# Side-chain recognition between a nanobody and an anti-sigma F factor antagonist

The anti-sigma F factor antagonist is a small protein that helps regulate bacterial sporulation. The target here was a version from Eubacteriales, and the site was a largely helical surface with adjoining loops, mixing hydrophobic and charged side chains.

Target sequence: MKIKTEVQNNILVVRLDGEIDHHSSTLIKETVDQLYQKHRVRHILFDFKDVTFMDSSGIGMLMGRYRSTIIGGGKVMLVEVKPEVDKILQLSGIYKLMKLYKDETVAVANL

Starting nanobody (VHH) sequence: QLQLVESGGGLVQAGGSLRLSCTASGRAYVMGWFRQGPGKEREFVARITWEFGLYYYADSVKGRFTISRDNAKNTLYLQMNSLKSEDTAVYYCAAGDSYLARKSSEYLSWGKGTRVTVSS

A model of the two together, with the target as the first chain:
């Protein structure tokens, strides 16, 4: 799992490359929580373009970041989700908490 | 390992309603309902997450059953409306730690069940 991050206008952008499982979910959590706190951003955007697999631990990881953002009045946004991962996200019900956008440009425009 | 105690089962006429409860000894990430009808395998009914109440229903009960929870009381509910004879089963409360769990093997703790009989 490779994680790239950027800060843009009160948004922490998190670009994920690989598989989301128990191990990588812990790494993503630790990385995001540290940077979210450090930069005092309000929103988190997850770029799923290069995510090939996700299990139940990924749902827990996303829910935890949602909890953090709503405390600060922010949002979690998802972009570029592939069909296999989209099916998992739909089955979890997580789209009731956070929106999937076509791409990063559209997601940012909807803030 | 959680203790789970179901209640609210009974005899009800077709078209009627019944509300099942399950009191848990502690918190679980996911709680759900399964049922086992006469001569059938145990089947998934519904699940709900502890946080944010994210739910999922089996197709056979969508629109008729509502799963809910009261976190303060560690209690899970199943409101069953428009009951049919094929809903006759022993209903089991289950708890686990997988947010995507639909198979009985994915649940870690189980109640003893409560019987629901739907008569015509």

Every structure and binding outcome described here was computationally predicted, and none was measured. Residues are numbered sequentially along each chain, without an antibody numbering scheme. Each variant was made from, and compared with, the best design so far, called the template.

## Contacts around target Leu91 and Lys96

The Y56I mutation put a branched aliphatic side chain in place of binder Tyr56, which rested against target Leu91. With Y56I installed, the nanobody was predicted to be a far inferior binder, and the template stood. No reliable binding pose emerged. A broad ring may have covered the target leucine in a way that the shorter isoleucine could not.

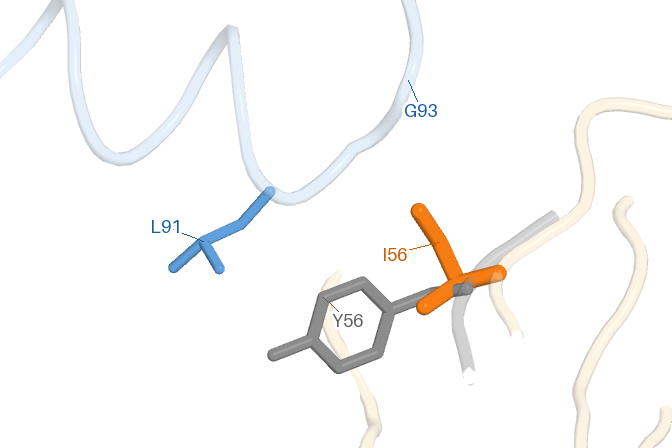
Y56I beside target Leu91 and Gly93, with the old side chain in gray, the new one in orange and target residues in blue. Here and below, any dashes link polar atoms that lie close in one sampled model; the discussion ignores those that don't recur across predictions.

Y55A removed the ring of neighboring binder Tyr55, which lay against target Lys96 and hydrogen-bonded to it. Little effect on affinity was expected, and the template was retained. Ala55 had no persistent contact with the target, so the lost interactions apparently contributed little. Hydrogen bonds at a protein surface often bring little net gain, because water can satisfy the same groups.

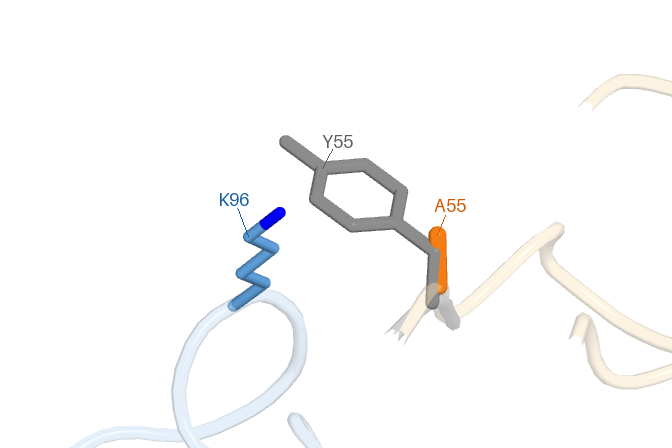
Y55A shown with target Lys96.

L100F enlarged binder Leu100, which nestled among target Ser56, Ile59, Ile88 and Ser92. The variant was modelled as a much worse binder than the template and was set aside. It could not be placed on the target with confidence. Phenylalanine preserved hydrophobicity, so its size or flat shape was the likelier difficulty.

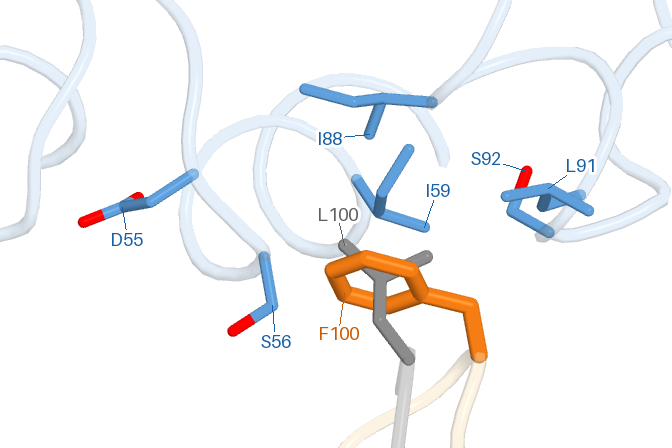
L100F among target Asp55, Ser56, Ile59, Ile88, Leu91 and Ser92.

R47K and S104P were introduced together. Binder Arg47 hydrogen-bonded to the backbone of target Leu91, while binder Ser104 had no lasting target contact. Carrying both mutations, the nanobody was predicted to bind far better, and it became the template.

Lys47 preserved the hydrogen bond and also packed against target Leu91, whereas Pro104 stayed out of steady contact. Elsewhere, binder Leu54 gained packing with target Lys96, binder Tyr56 with target Gln90, and binder Leu100 with target Asp55. Binder Tyr55 lost its hydrogen bond to target Lys96. Lysine may have allowed closer seating, or proline may have stiffened the loop bearing binder Leu100, but neither mutation was tested alone.

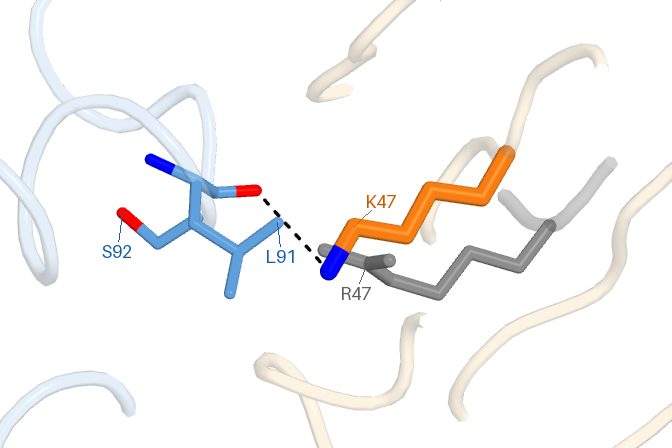
R47K beside target Leu91 and Ser92.

## The surface around target Met63 and Arg67

L54I and Y55T changed adjacent binder residues. Leu54 lay across target Met63, Gly93, Ile94, Lys96 and Leu97, while Tyr55 now only grazed target Gly93 and Lys96. In this variant, computed recognition of the target was much poorer, and the pair was dropped. No dependable pose was obtained. Since alanine had been tolerated at binder position 55, suspicion fell on the altered branching at 54, although threonine could also have disturbed the local backbone.

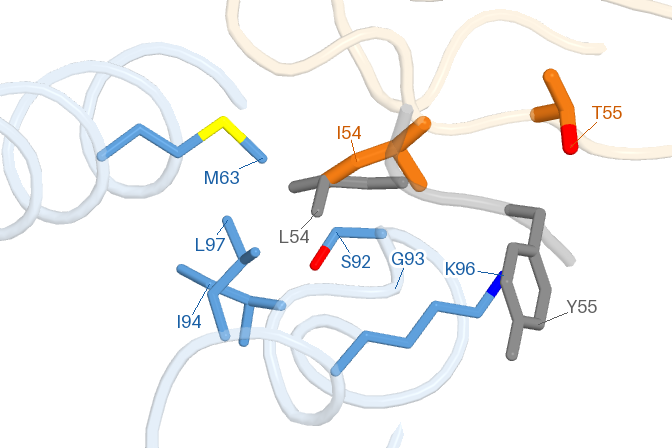
L54I and Y55T with target Met63, Gly93, Ile94, Lys96 and Leu97.

E51R reversed the charge of binder Glu51, which formed a salt bridge with target Arg67 and leaned on target Met63. It came with S98Y, at a binder serine that merely brushed target Ser56. With both installed, the binder was predicted to be greatly inferior, leaving the template unchanged. Its placement was uncertain. Repulsion between the arginines was a plausible cause, but could not be separated from the added bulk of Tyr98.

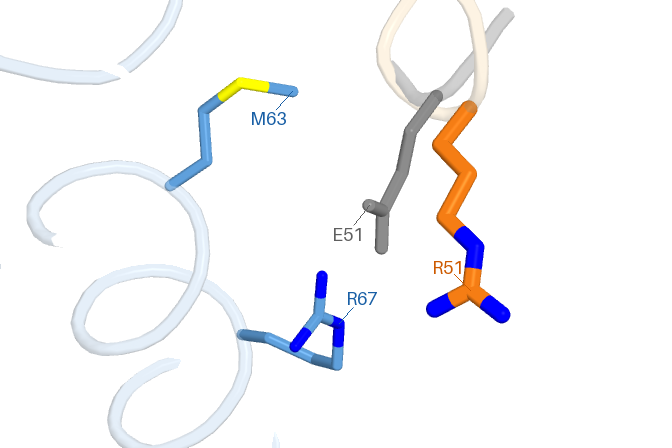
E51R near target Met63 and Arg67, with the variant laid onto the template's pose.

E51Y and F52Y placed tyrosines at the salt-bridging glutamate and at binder Phe52. The phenylalanine contacted target Met63, Tyr66, Arg67 and Leu97, and its backbone hydrogen-bonded to target Lys96. The expected effect on affinity was severely detrimental, and neither mutation was kept. No convincing complex was modelled. Loss of the negative charge, a hydroxyl forced into hydrophobic surroundings, or both could have been responsible.

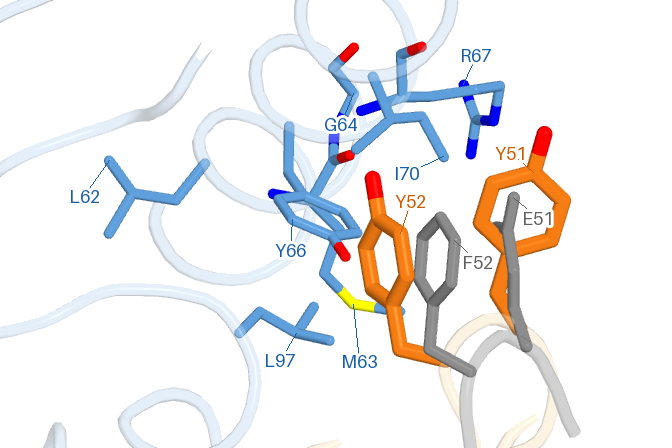
F52Y and E51Y overlaid on the template's pose, near target Met63, Tyr66, Arg67, Ile70 and Leu97.

## Between target Ile59 and Leu97

L54Y and L100G changed two binder leucines in opposite directions. The first enlarged the residue lying between target Met63 and Leu97, and the second removed the side chain that reached target Ile59 and Ile88. The variant was predicted to be a far worse binder than the template and was discarded. It had no well-defined pose. Crowding at one position and a cavity at the other were both possible, with their shares unknown.

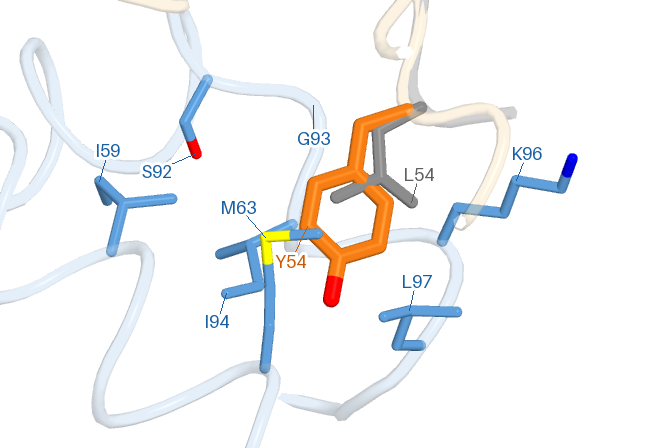
L54Y in the template's pose, among target Ile59, Met63, Gly93, Ile94, Lys96 and Leu97.

Y99N substituted a small amide for the ring of binder Tyr99, which covered target Ile59, Gly60 and Met63 while its backbone hydrogen-bonded to target Ser56. Carrying Y99N, the nanobody was computed to bind much worse, so the tyrosine stayed. New contacts could not be assigned reliably. A glycine leaves a shallow hollow on a helix that a ring can occupy, and asparagine was probably too short and polar for that role.

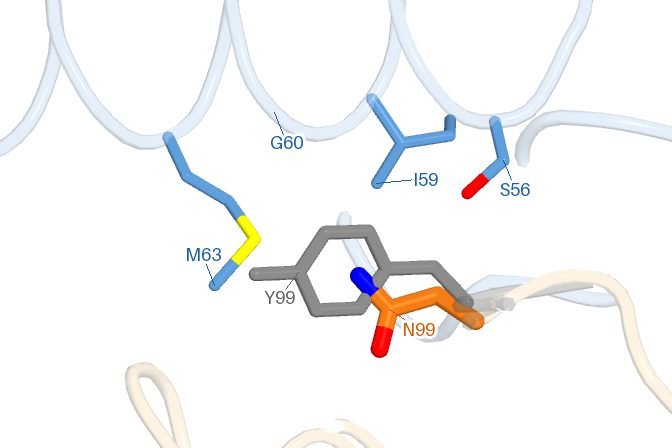
Y99N superimposed on the template's pose, with target Ser56, Ile59, Gly60 and Met63.

L100S placed a small polar residue where binder Leu100 met target Asp55, Ser56, Ile59, Ile88 and Ser92. In this variant, predicted recognition was far poorer, and the template was kept. No trustworthy pose resulted. Serine presumably left the space between the target isoleucines unfilled, suggesting that a side chain here could be too small as well as too large.

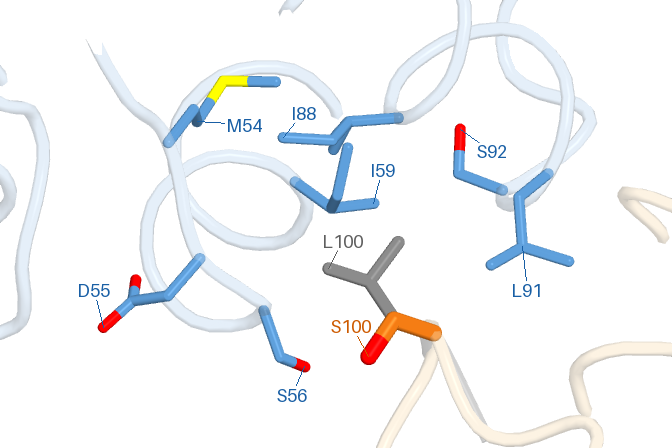
L100S laid onto the template's pose, among target Asp55, Ser56, Ile59, Ile88 and Ser92.

L100W offered an indole ring to the same pocket, where the binder leucine touched target Ile59 and Ile88. With tryptophan installed, the binder was expected to be markedly inferior, and the mutation was rejected. Its position on the target was unresolved. As with phenylalanine, extra hydrophobic surface seemed unable to compensate for a mismatch in shape.

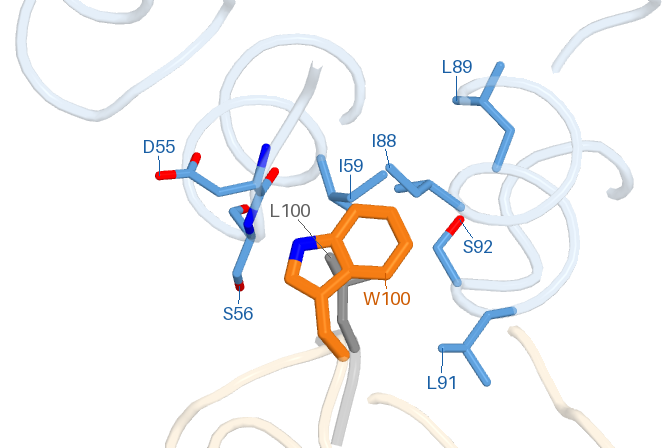
L100W in the template's pose, with target Ser56, Ile59, Ile88, Leu91 and Ser92.

L54W brought that ring to binder Leu54, which packed against target Met63, Gly93, Ile94, Lys96 and Leu97. The computed effect on affinity was strongly detrimental, and leucine was retained. Again no secure pose was found. This single mutation showed that the position was sensitive in its own right. Together with the paired variants containing isoleucine and tyrosine, it suggested a space closely matched to leucine.

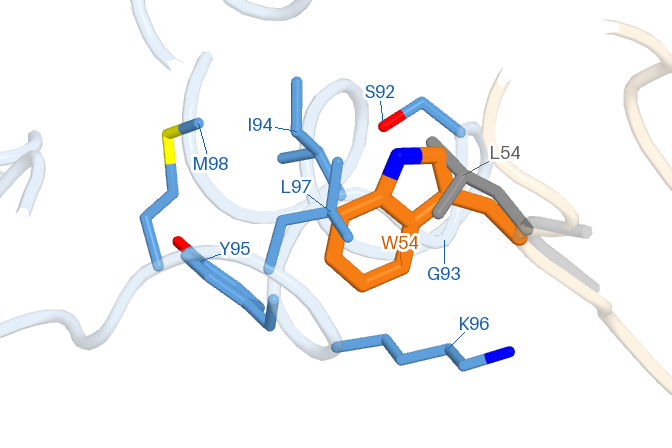
L54W overlaid on the template's pose, beside target Gly93, Ile94, Lys96 and Leu97.

## Loop contacts with target Lys96, Leu91 and Ile59

G53Q added a side chain to binder Gly53, whose backbone hydrogen-bonded to target Lys96. The variant was predicted to be a better binder than the template and replaced it, carrying R47K and S104P along. Gln53 made only glancing contact with target Lys96, and the hydrogen bond was not seen in this model. The contacts did not explain the gain, although replacing a flexible glycine may have steadied the loop between binder Phe52 and Leu54.

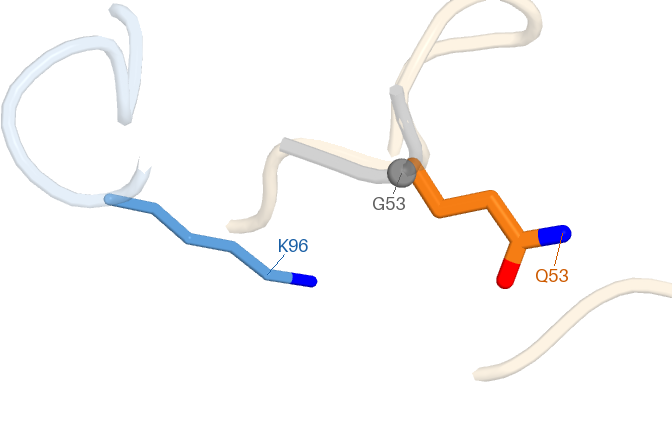
G53Q beside target Lys96.

R102Y exchanged binder Arg102, which rested on target Leu91, for an uncharged aromatic residue. Carrying R102Y, the nanobody was expected to bind much like the template, which stayed in place. Tyr102 packed against the same target leucine. The positive charge therefore seemed dispensable, with the ring perhaps standing in for the hydrocarbon portion of arginine.

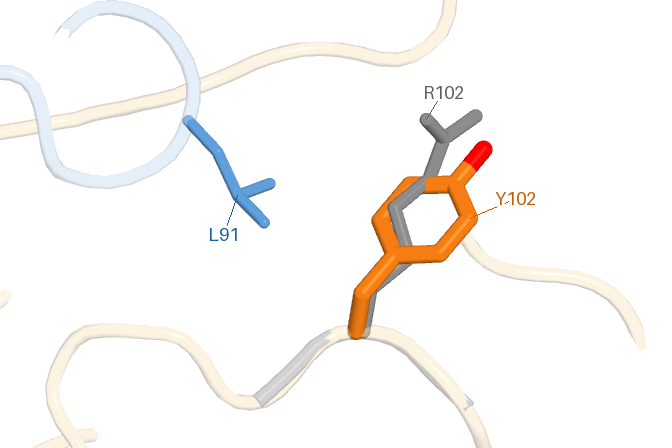
R102Y beside target Leu91.

Y99R put a long, charged side chain where binder Tyr99 spanned target Ile59, Gly60 and Met63. Modelled recognition of the target was much poorer in this variant, and it was not carried forward. No credible pose was available for inspection. Considered alongside asparagine, the result suggested that length alone was insufficient and that this nonpolar patch preferred an aromatic face.

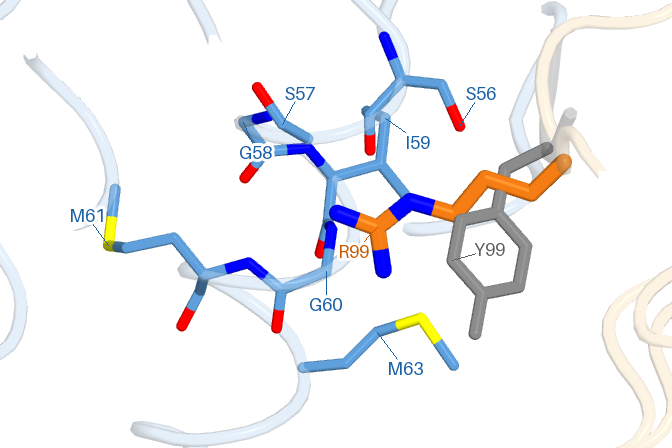
Y99R superimposed on the template's pose, with target Ser56, Ile59, Gly60 and Met63.

R102I replaced binder Arg102, still lying against target Leu91, with a compact hydrophobic residue. With R102I installed, the binder was predicted to be superior, and it became the template. Ile102 contacted target Leu91 just as arginine and tyrosine had, so the contact partner did not account for the difference. A branched aliphatic group may have fitted the leucine more snugly than a flexible charged chain or a flat ring.

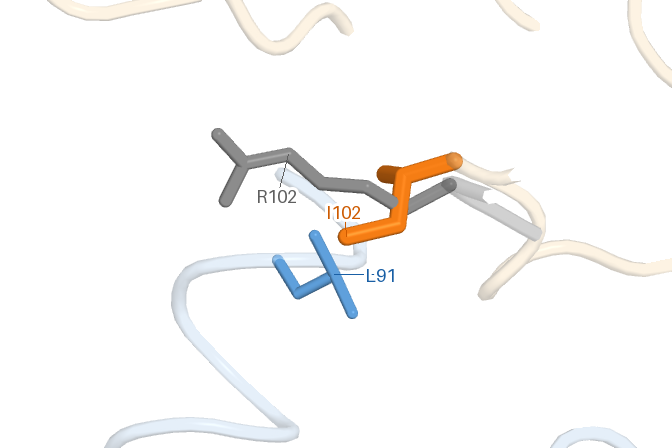
R102I beside target Leu91.

L100Y introduced a phenolic ring at binder Leu100, now surrounded by target Asp55, Ser56, Ile59, Ile88, Leu91 and Ser92. The predicted effect on affinity was highly detrimental, and the template stood. The variant could not be positioned confidently. Like the other aromatic residues tried there, tyrosine was probably too bulky and rigid for the pocket.

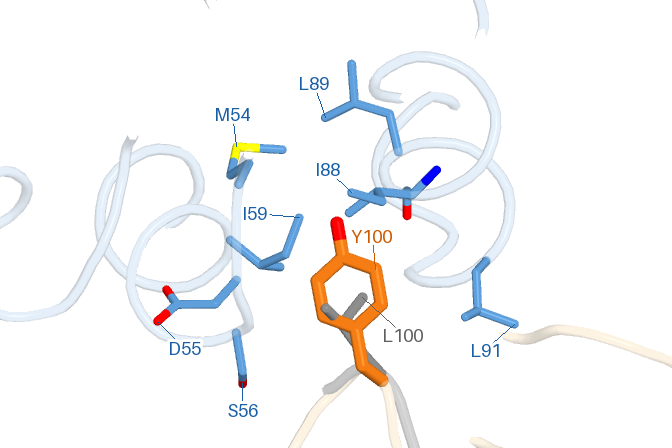
L100Y laid onto the template's pose, among target Asp55, Ser56, Ile59, Ile88 and Leu91.

## The interface as a whole

The best design combined R47K, G53Q, R102I and S104P and was predicted to bind far better than the starting nanobody. Its interface was modelled with confidence, and the backbone hydrogen bond from binder position 53 to target Lys96 was present again.

Final sequence: QLQLVESGGGLVQAGGSLRLSCTASGRAYVMGWFRQGPGKEREFVAKITWEFQLYYYADSVKGRFTISRDNAKNTLYLQMNSLKSEDTAVYYCAAGDSYLAIKPSEYLSWGKGTRVTVSS

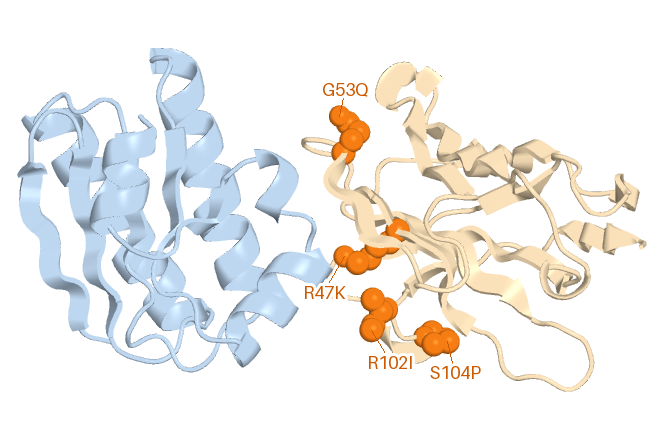
The final complex, with the target in pale blue, the binder in pale orange and side chains that differ from the start as orange spheres.

The predictions favored a closely fitted hydrophobic center. This meant leucine at binder position 54, against target Met63, Ile94 and Leu97, and leucine at 100, between target Ile59 and Ile88. Aromatic residues were preferred alongside, with binder Tyr99 over target Gly60 and binder Tyr56 on target Gln90 and Leu91. Binder Phe52 and the salt bridge from binder Glu51 to target Arg67 also appeared worth preserving, although they were changed only in paired mutations.

There was more latitude at the margins. The predictions favored glutamine at binder position 53, isoleucine at 102, and lysine at 47 together with proline at 104, while the ring at 55 was dispensable. They argued against aromatic or very small residues at binder position 100, added bulk at 54, isoleucine at 56, and small polar or positively charged replacements for the ring at 99.